Side-chain replacements in a minibinder against a fungal inhibitor I9 domain

How can a small protein cover a surface that mixes exposed aromatic rings, charged side chains and open backbone edges? It must shield the rings from water while finding partners for any polar groups it buries. That was the problem posed by the inhibitor I9 domain of the subtilisin-like protease CPC735_047380 from Coccidioides posadasii. Every structure here, and every gain, loss or tie, was computed rather than measured.

Target sequence: SYVVVMNDGLSGLDFESHVKSMAKVQKANALKRDFDNTADGVKFKYNINGWQAYSGKFDNKTIQSILDDPRVNYIEPQRTFR

Starting minibinder, 85 residues: MSEREKRILRNLVRYIKEAILEYMKNPRSPINAPGPPSHVVMEFSEYNIGVVYDIKNRQVIIEQPKGKLSDEVVRELKRRLEQQL

Computed backbone of the complex, before any changes:
Amino acid sequence: SYVVVMNDGLSGLDFESHVKSMAKVQKANALKRDFDNTADGVKFKYNINGWQAYSGKFDNKTIQSILDDPRVNYIEPQRTFR
Amino acid sequence: MSEREKRILRNLVRYIKEAILEYMKNPRSPINAPGPPSHVVMEFSEYNIGVVYDIKNRQVIIEQPKGKLSDEVVRELKRRLEQQL
């Protein structure tokens, strides 16, 4: 799982558009590997005083698509606790 | 608040606080390496909650898409974590 942190100053519409696009990319990639897989990967979205991020389970192809978007600041591995 | 909820709250405060403090001692290197982290971002799977600690503002944000914890428990969890961090 990964956390994707966006650049400062994005509109809410730009943030939502990016997240929706990456969810579609992940869903398409997952369907290629498993025809019954409908998961879009996104688990949590955050908008905290302009700090915008989201987290989820994304394969390496999707991570590359996320990194290609110039509105993305950085990605880090998601720490998951029981 | 019920006794069960009080017990859950005490356990979550301890568990989440320890997880945040451990992250701050040993942060993961971000891909693209932009410098020291501004936020600690974690997921707790048993209750399906995402937790963000805004280091600079000392604020805790809790997101739960499924709403497994009551609003009262979430408010108190946030309050206690912010007092202890």
């Amino acid at each position: 799982s990964y956390v994707v942190v966006m650049n400062d100053g994005l509109s809410g519409l730009d943030f939502e558009s990016h997240v929706k696009s990456m969810a579609k990319v992940q869903k398409a990639n997952a369907l290629k590997r498993d025809f019954d897989n409908t998961a879009d990967g996104v688990k949590f979205k955050y908008n905290i005083n302009g700090w915008q991020a989201y987290s989820g389970k994304f394969d390496n192809k999707t991570i590359q698509s996320i990194l290609d978007d110039p509105r993305v600041n950085y990605i880090e591995p998601q720490r998951t606790f029981r | 608040m019920s006794e069960r909820e009080k017990r859950i709250l005490r356990n979550l405060v301890r568990y989440i606080k320890e997880a945040i403090l451990e992250y701050m001692k040993n942060p993961r290197s971000p891909i693209n390496a932009p410098g020291p982290p501004s936020h600690v971002v974690m997921e707790f799977s048993e209750y399906n909650i995402g937790v963000v600690y805004d280091i600079k503002n000392r604020q805790v944000i809790i997101e739960q898409p499924k709403g497994k914890l009551s609003d009262e428990v979430v408010r108190e969890l946030k309050r206690r974590l912010e007092q202890q961090l």

In the starting model, binder Ile31, Glu43, Ser45 and Glu46 made backbone hydrogen bonds along the target's C-terminal stretch. Val41 and Val52, on the binder's first and second strands, met target Tyr46 and Trp51, while its first helix lay over target Arg79 and Phe81. Each variant was built from and compared with the template, the best design up to that point. Replacements always refer to the binder, and target residues are labelled as such.

1. Ala19Phe+Ser38Trp reduced predicted binding. On the first helix, Phe19 reached target Arg79 as well as Phe81, but the loop residue Trp38 found no stable partner. Binder Tyr23 lost its hydrogen bond to target Glu76, so the added bulk may have disturbed its neighbours. The starting design remained the template.

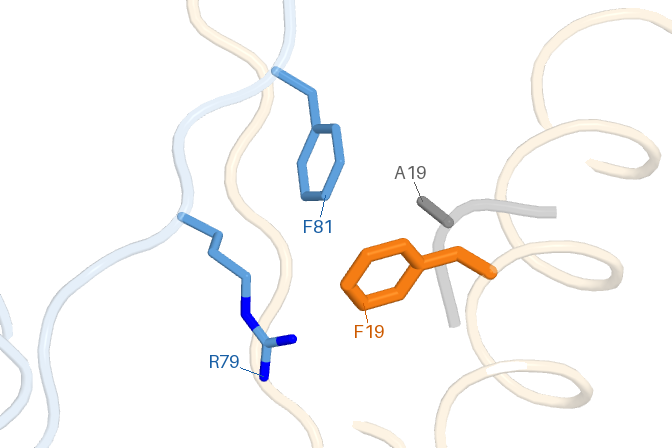
Ala19Phe beside target Arg79 and Phe81, with the old side chain gray, the new one orange and target residues blue. Here and below, any dashes link polar atoms that lie close in one sampled model; the discussion ignores those that don't recur across predictions.

2. With Ile31Val+Met42Phe+Val52Leu, predicted affinity decreased sharply. The shorter loop residue Val31 kept its backbone bond to target Ile75 and reached target Pro77, but lost touch with target Tyr2 and Leu67. Leu52 gave up target Tyr46, while Phe42 met target Phe81 as methionine had. Even conservative replacements may spoil a hydrophobic fit, here possibly in two places.

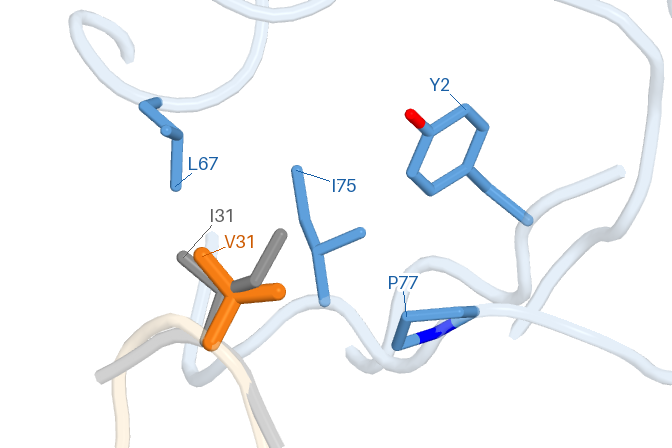
Ile31Val with target Tyr2, Leu67, Ile75 and Pro77.

3. Pro30Arg+Asn32Ile+Val52Ile greatly reduced predicted binding. In the template, the loop residues Pro30 and Asn32 rested against target Tyr74, and Val52 against target Tyr46, Ile48 and Trp51. The variant could not be placed reliably on the target, so there were no new contacts to explain the loss.

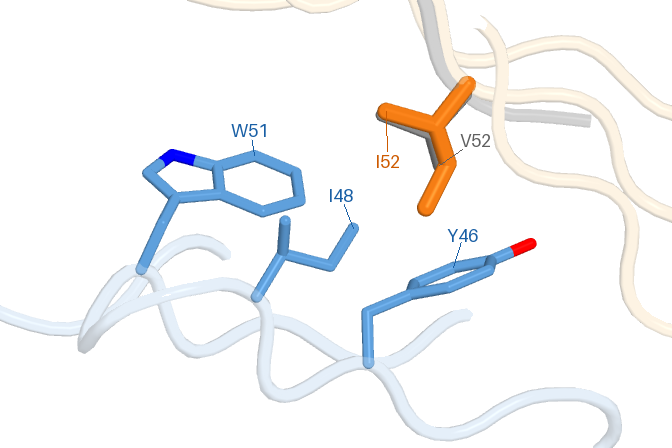
Val52Ile with target Tyr46, Ile48 and Trp51.

4. Ile31Leu+Ser45Glu+Pro65Ala decreased predicted affinity. Leu31 exchanged target Leu67 for target Pro77, and Glu45 kept the backbone pairing with target Phe81 but lacked serine's additional hydrogen bond. Ala65 scarcely reached target Phe44, whose ring proline had covered. Any of these loop changes could have contributed.

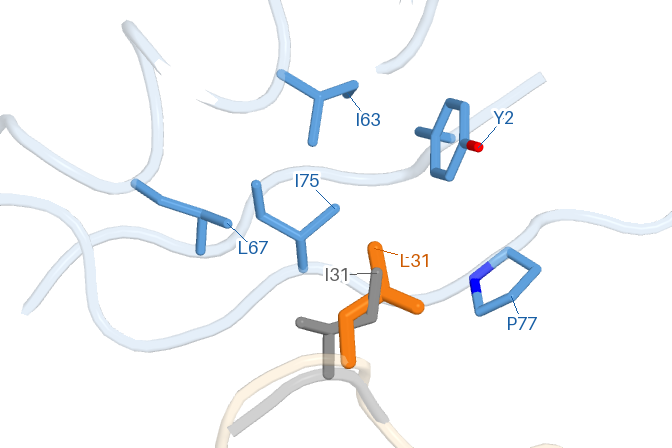
Ile31Leu among target Tyr2, Ile63, Leu67, Ile75 and Pro77.

5. For Asn48Met+Glu63Trp, predicted binding was reduced. On the third strand, Glu63 had touched target Tyr46, whereas Trp63 spread from target Lys45 to Ile48 and bonded to the backbone there. Met48 stayed peripheral. Elsewhere, binder Ala19 parted from target Phe81 and binder Tyr23 from target Arg79, suggesting that a local gain came at the helix's expense.

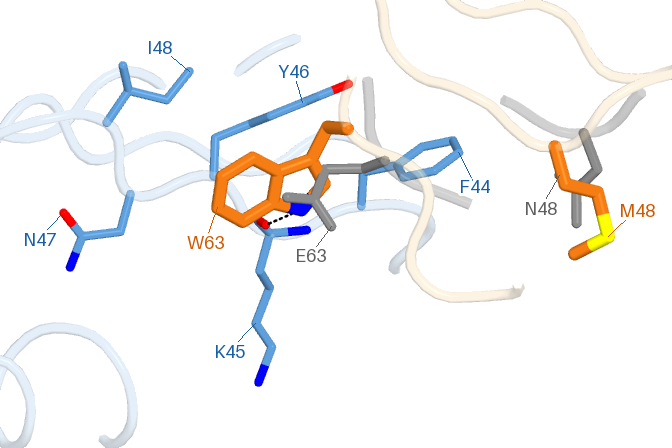
Glu63Trp and Asn48Met along target Phe44 to Ile48.

6. Arg28Pro+Pro30Arg+Phe44Val improved predicted binding and became the template. Arg28 had placed a positive charge near target Arg79, whereas Pro28 nestled against target Glu76 and Pro77. Arg30 kept contact with target Tyr74, hydrogen-bonded to it and formed a salt bridge with target Glu76. Moving the loop's charge from a like neighbour to an opposite one plausibly helped, even though binder Val44 largely withdrew from target Phe81.

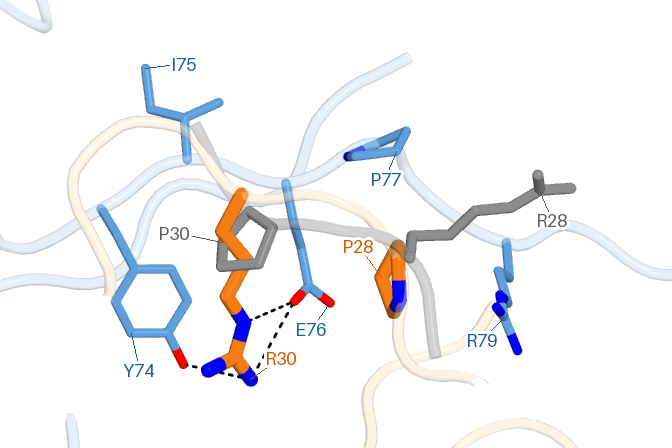
Pro30Arg and Arg28Pro with target Tyr74, Glu76, Pro77 and Arg79.

7. Glu22Trp+Val41His+Val52Phe caused a large decrease in predicted affinity, and no dependable complex emerged. Glu22 had been marginal, but both valines had sat against target Tyr46 and Trp51. Rings may have been too bulky for that snug patch, although no reliable contacts were available to confirm it.

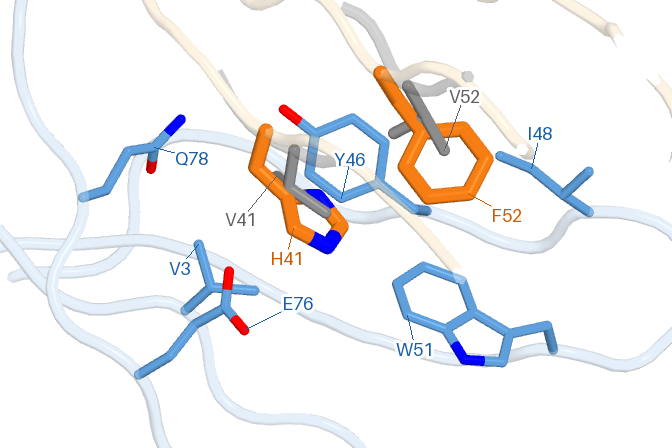
Val41His and Val52Phe with target Val3, Tyr46, Ile48 and Trp51.

8. With Arg30His+Ile31Val+Gly50Ile, predicted binding was strongly reduced. His30 offered target Glu76 a hydrogen bond in place of the salt bridge, while Val31 preserved isoleucine's contacts. On the second strand, Ile50 pressed against target Phe44 and Tyr46, which glycine had only grazed. Binder Tyr23 and Asn26 lost contacts with target Arg79, so filling that space may have shifted the binder.

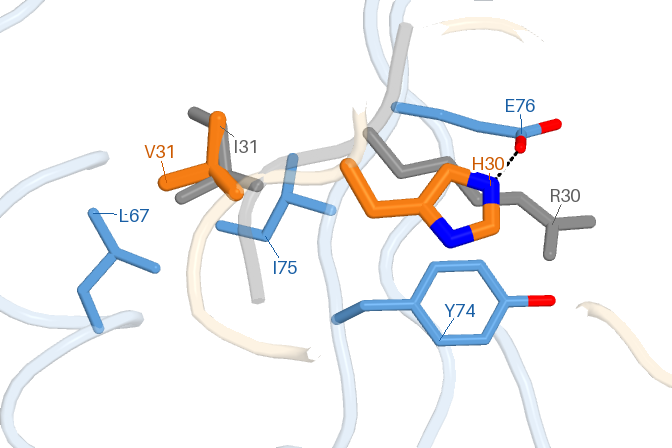
Ile31Val and Arg30His with target Leu67, Tyr74, Ile75 and Glu76.

9. Ala19Arg+Ser29Pro left predicted binding essentially unchanged. Arg19 leaned on target Phe81 as alanine had, and Pro29, like serine, only skirted target Ile75 to Pro77. Neither position acquired a new partner, and the template was kept.

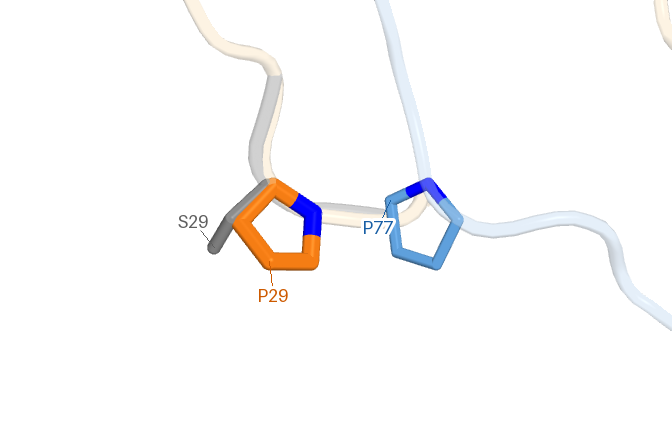
Ser29Pro near target Pro77.

10. Glu43Gln+Asn48Glu made no appreciable difference to predicted affinity. On the first strand, Gln43 lost the salt bridge to target Lys43 but retained the backbone bonds to target Arg79 and Phe81 and the hydrogen bond to target Thr80. Glu48 remained at the margin. Strand pairing therefore seemed more important than charge at binder position 43.

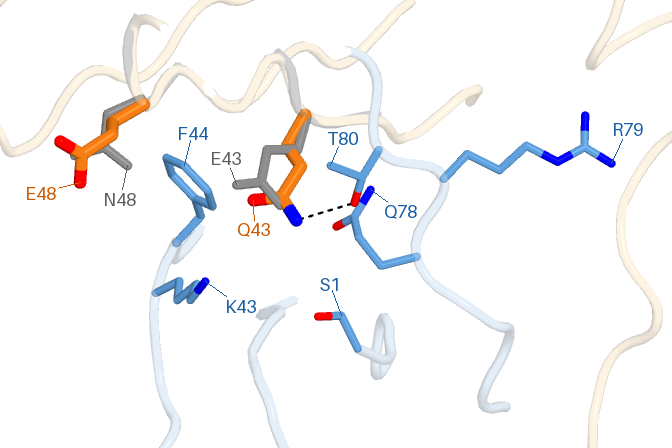
Glu43Gln and Asn48Glu with target Lys43, Phe44 and Gln78 to Thr80.

11. Val51Tyr+Val52Glu sharply reduced predicted binding. Tyr51 hardly engaged the target, much like the valine before it. Glu52 lost target Ile48 and brought a carboxylate against target Tyr46 and Trp51. Taking a charge out of water without a countercharge is costly, which probably added to any mismatch in shape.

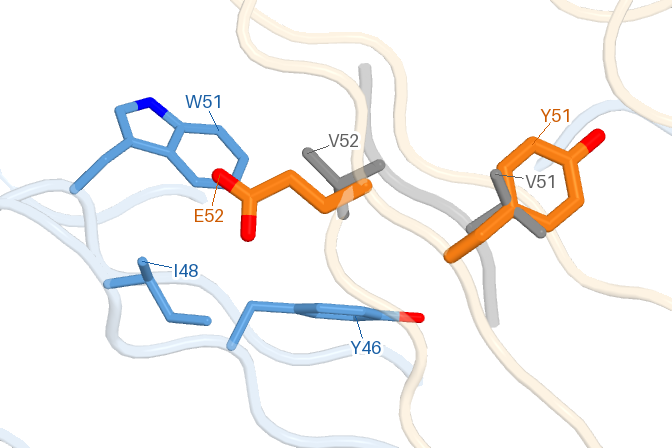
Val52Glu and Val51Tyr facing target Tyr46, Ile48 and Trp51.

12. With Ser29Pro+Glu46Arg, predicted affinity increased slightly, and both replacements entered the template. The contacts did not explain this: Pro29 remained marginal, while Arg46 lost a backbone bond to target Arg82 and put a like charge beside it. Proline can stiffen a loop, but the same replacement had brought no net gain in variant 9.

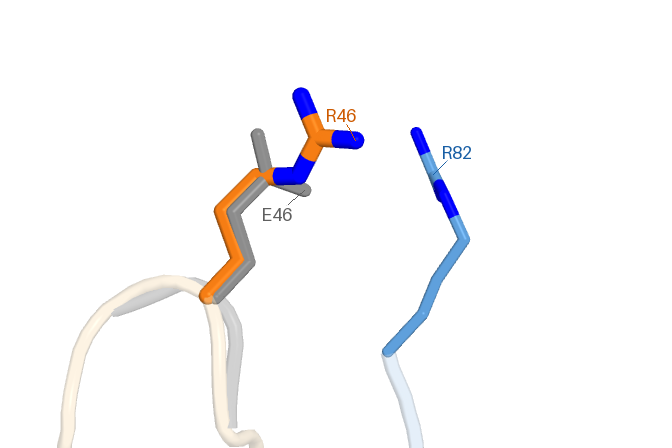
Glu46Arg beside target Arg82.

13. Tyr15Met+Ser45Glu+Asn48Asp slightly improved predicted binding and was carried forward. On the helix, Met15 reached target Phe81, whereas the template's tyrosine had no lasting contact. Glu45 kept its backbone pairing and added a salt bridge to target Arg82, and Asp48 stayed peripheral. Either new contact may have helped, though Ser45Glu had also appeared, without that bridge, in the unfavorable variant 4.

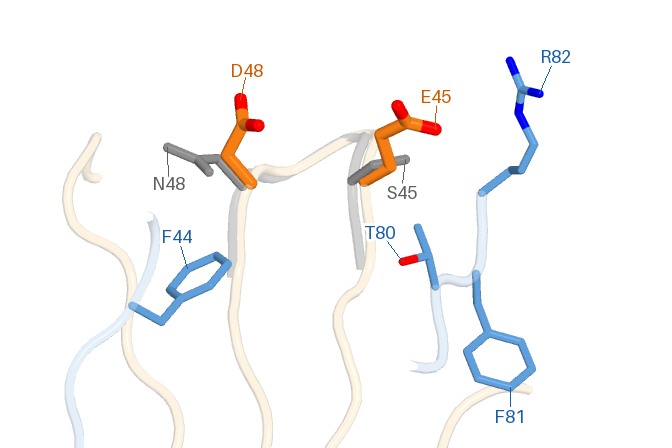
Ser45Glu and Asn48Asp with target Phe44, Thr80, Phe81 and Arg82.

14. Arg30Tyr+Asn32Thr+Arg46Gln decreased predicted affinity. Tyr30 touched target Tyr74 and Glu76 as arginine had, Thr32 added a hydrogen bond to the backbone of target Asn73, and Gln46 made little contact. Binder Pro28 slipped away from target Pro77, hinting at a less well seated loop, but the contacts offered no clear cause.

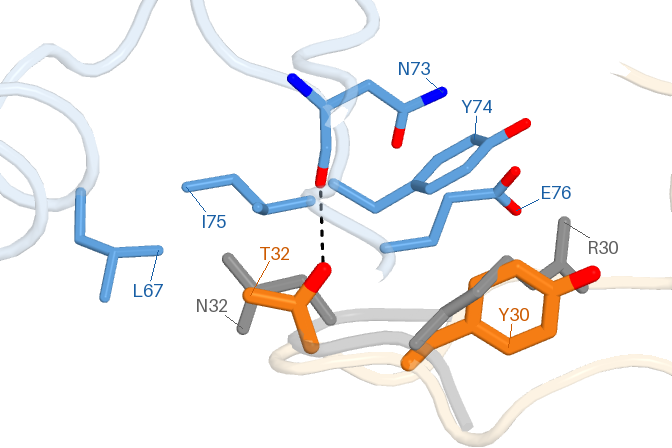
Arg30Tyr and Asn32Thr with target Leu67 and Asn73 to Glu76.

15. Tyr23Leu+Ile61Leu gave a slight increase in predicted affinity and became the template. On the helix, Leu23 gave up tyrosine's hydrogen bond to target Glu76 and lay against target Arg79 and Phe81. On the third strand, Leu61 reached target Tyr46 as well as Ile48. Binder Arg30 also regained its polar bonds to target Tyr74 and Glu76, which, with the added nonpolar contact, may have outweighed the lost bond.

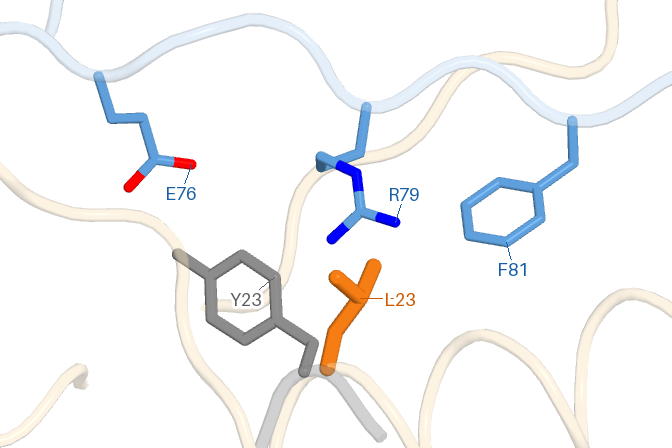
Tyr23Leu with target Glu76, Arg79 and Phe81.

16. For Gly50Tyr+Val51Lys+Asn57Tyr, predicted binding was greatly reduced. All three original residues had made only glancing contact, and the variant yielded no trustworthy arrangement with the target. Taken with variant 8, this suggested that binder Gly50 mattered by leaving room beside target Phe44 and Tyr46.

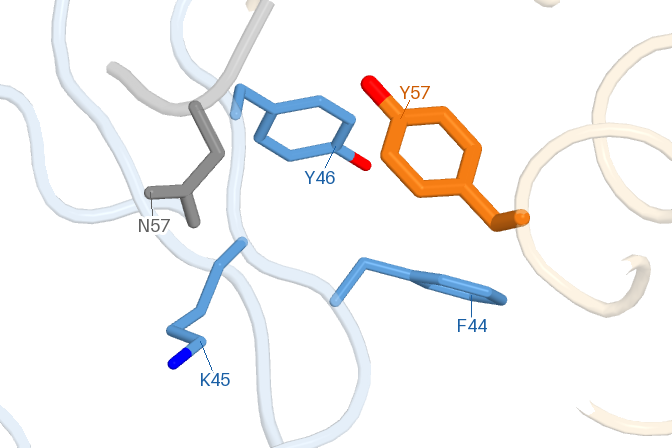
Asn57Tyr, with the earlier binder superimposed on the new pose and target Phe44, Lys45 and Tyr46 drawn.

17. His39Ile+Gly50Leu led to a steep decrease in predicted affinity. On the first strand, Ile39 still touched target Trp51 but could not supply histidine's hydrogen bond. Leu50 put a side chain against target Tyr46. Crowding at binder position 50 was again plausible, but its effect could not be separated from that of the missing bond.

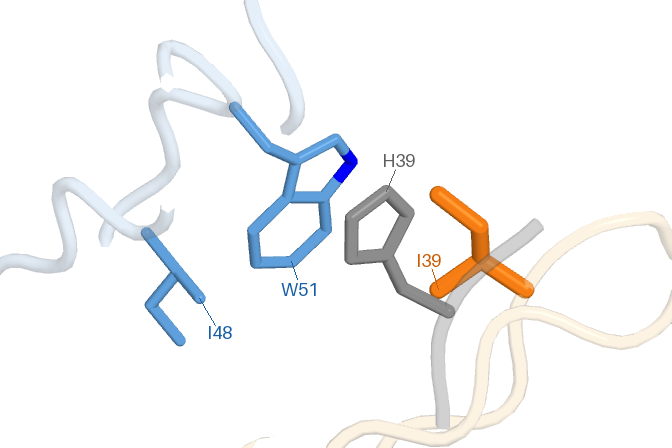
His39Ile with target Ile48 and Trp51.

18. With Ala19Asn+Leu23Tyr+Asn32Arg, predicted binding was about the same. Asn19 stayed on target Phe81, Tyr23 restored its bond to target Glu76, and Arg32 hydrogen-bonded to the backbone of target Leu67, Asp69 and Val72. Binder Met15, Pro29 and Ile31 each lost some packing. Exposed hydrogen bonds compete with water, so the new ones may only have offset those losses. The template stood.

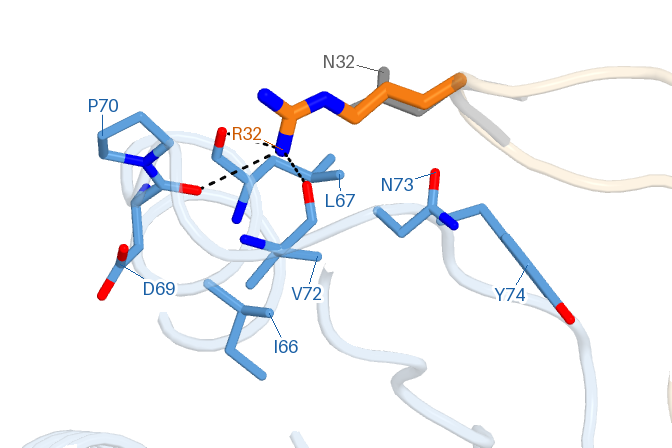
Asn32Arg with target Leu67, Asp69, Val72 and Tyr74.

19. Arg30Glu+Ala33Lys+Arg46Glu left predicted affinity roughly unchanged and was not adopted. Glu30 turned the salt bridge with target Glu76 into a meeting of like charges, while Glu46 gained a bridge to target Arg82. Lys33 lay against target Tyr74, as alanine had. The two charge reversals may have cancelled each other.

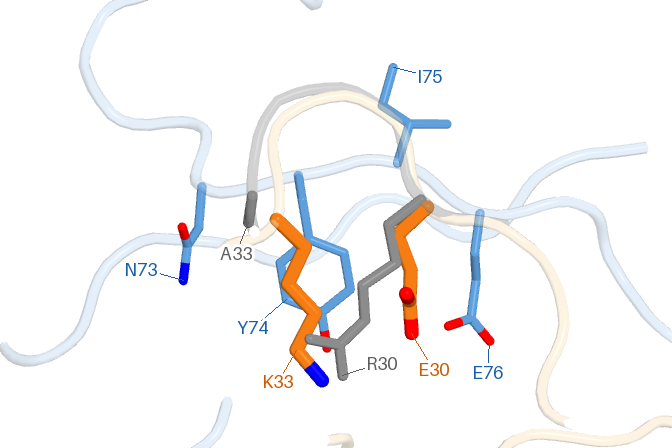
Arg30Glu and Ala33Lys along target Asn73 to Glu76.

The best design was variant 15, whose modelled interface was confident and whose predicted binding was greatly improved over the start. It combined the replacements of variants 6, 12, 13 and 15: Tyr15Met+Tyr23Leu+Arg28Pro+Ser29Pro+Pro30Arg+Phe44Val+Ser45Glu+Glu46Arg+Asn48Asp+Ile61Leu.

Final sequence: MSEREKRILRNLVRMIKEAILELMKNPPPRINAPGPPSHVVMEVERYDIGVVYDIKNRQVLIEQPKGKLSDEVVRELKRRLEQQL

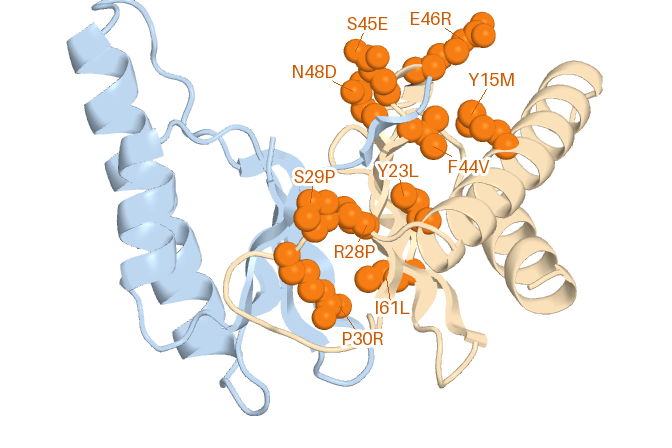
The final complex, with the target pale blue, the binder pale orange and side chains that differ from the start as orange spheres.

Against this target, the predictions favored backbone pairing from binder positions 31, 43 and 45 to target Ile75, Arg79 and Phe81, together with a compact face over target Tyr46, Ile48 and Trp51. That binder face had small branched valines at 41 and 52, a hydrogen-bonding histidine at 39, glycine at 50 and an aliphatic residue at 61. Every variant that enlarged Gly50 or replaced Val52 fared much worse, and every one that replaced Ile31 lost ground, although each carried other replacements too.

Around that core, the predictions favored binder Pro28 and Arg30 near target Glu76, a nonpolar residue such as Leu23 over target Phe81, and possibly an acidic side chain near target Arg82. Binder positions 19, 43 and 46 tolerated different side chains, and individual salt bridges appeared negotiable. The changes to avoid were added bulk or charge in the hydrophobic core, even when a larger side chain made new contacts.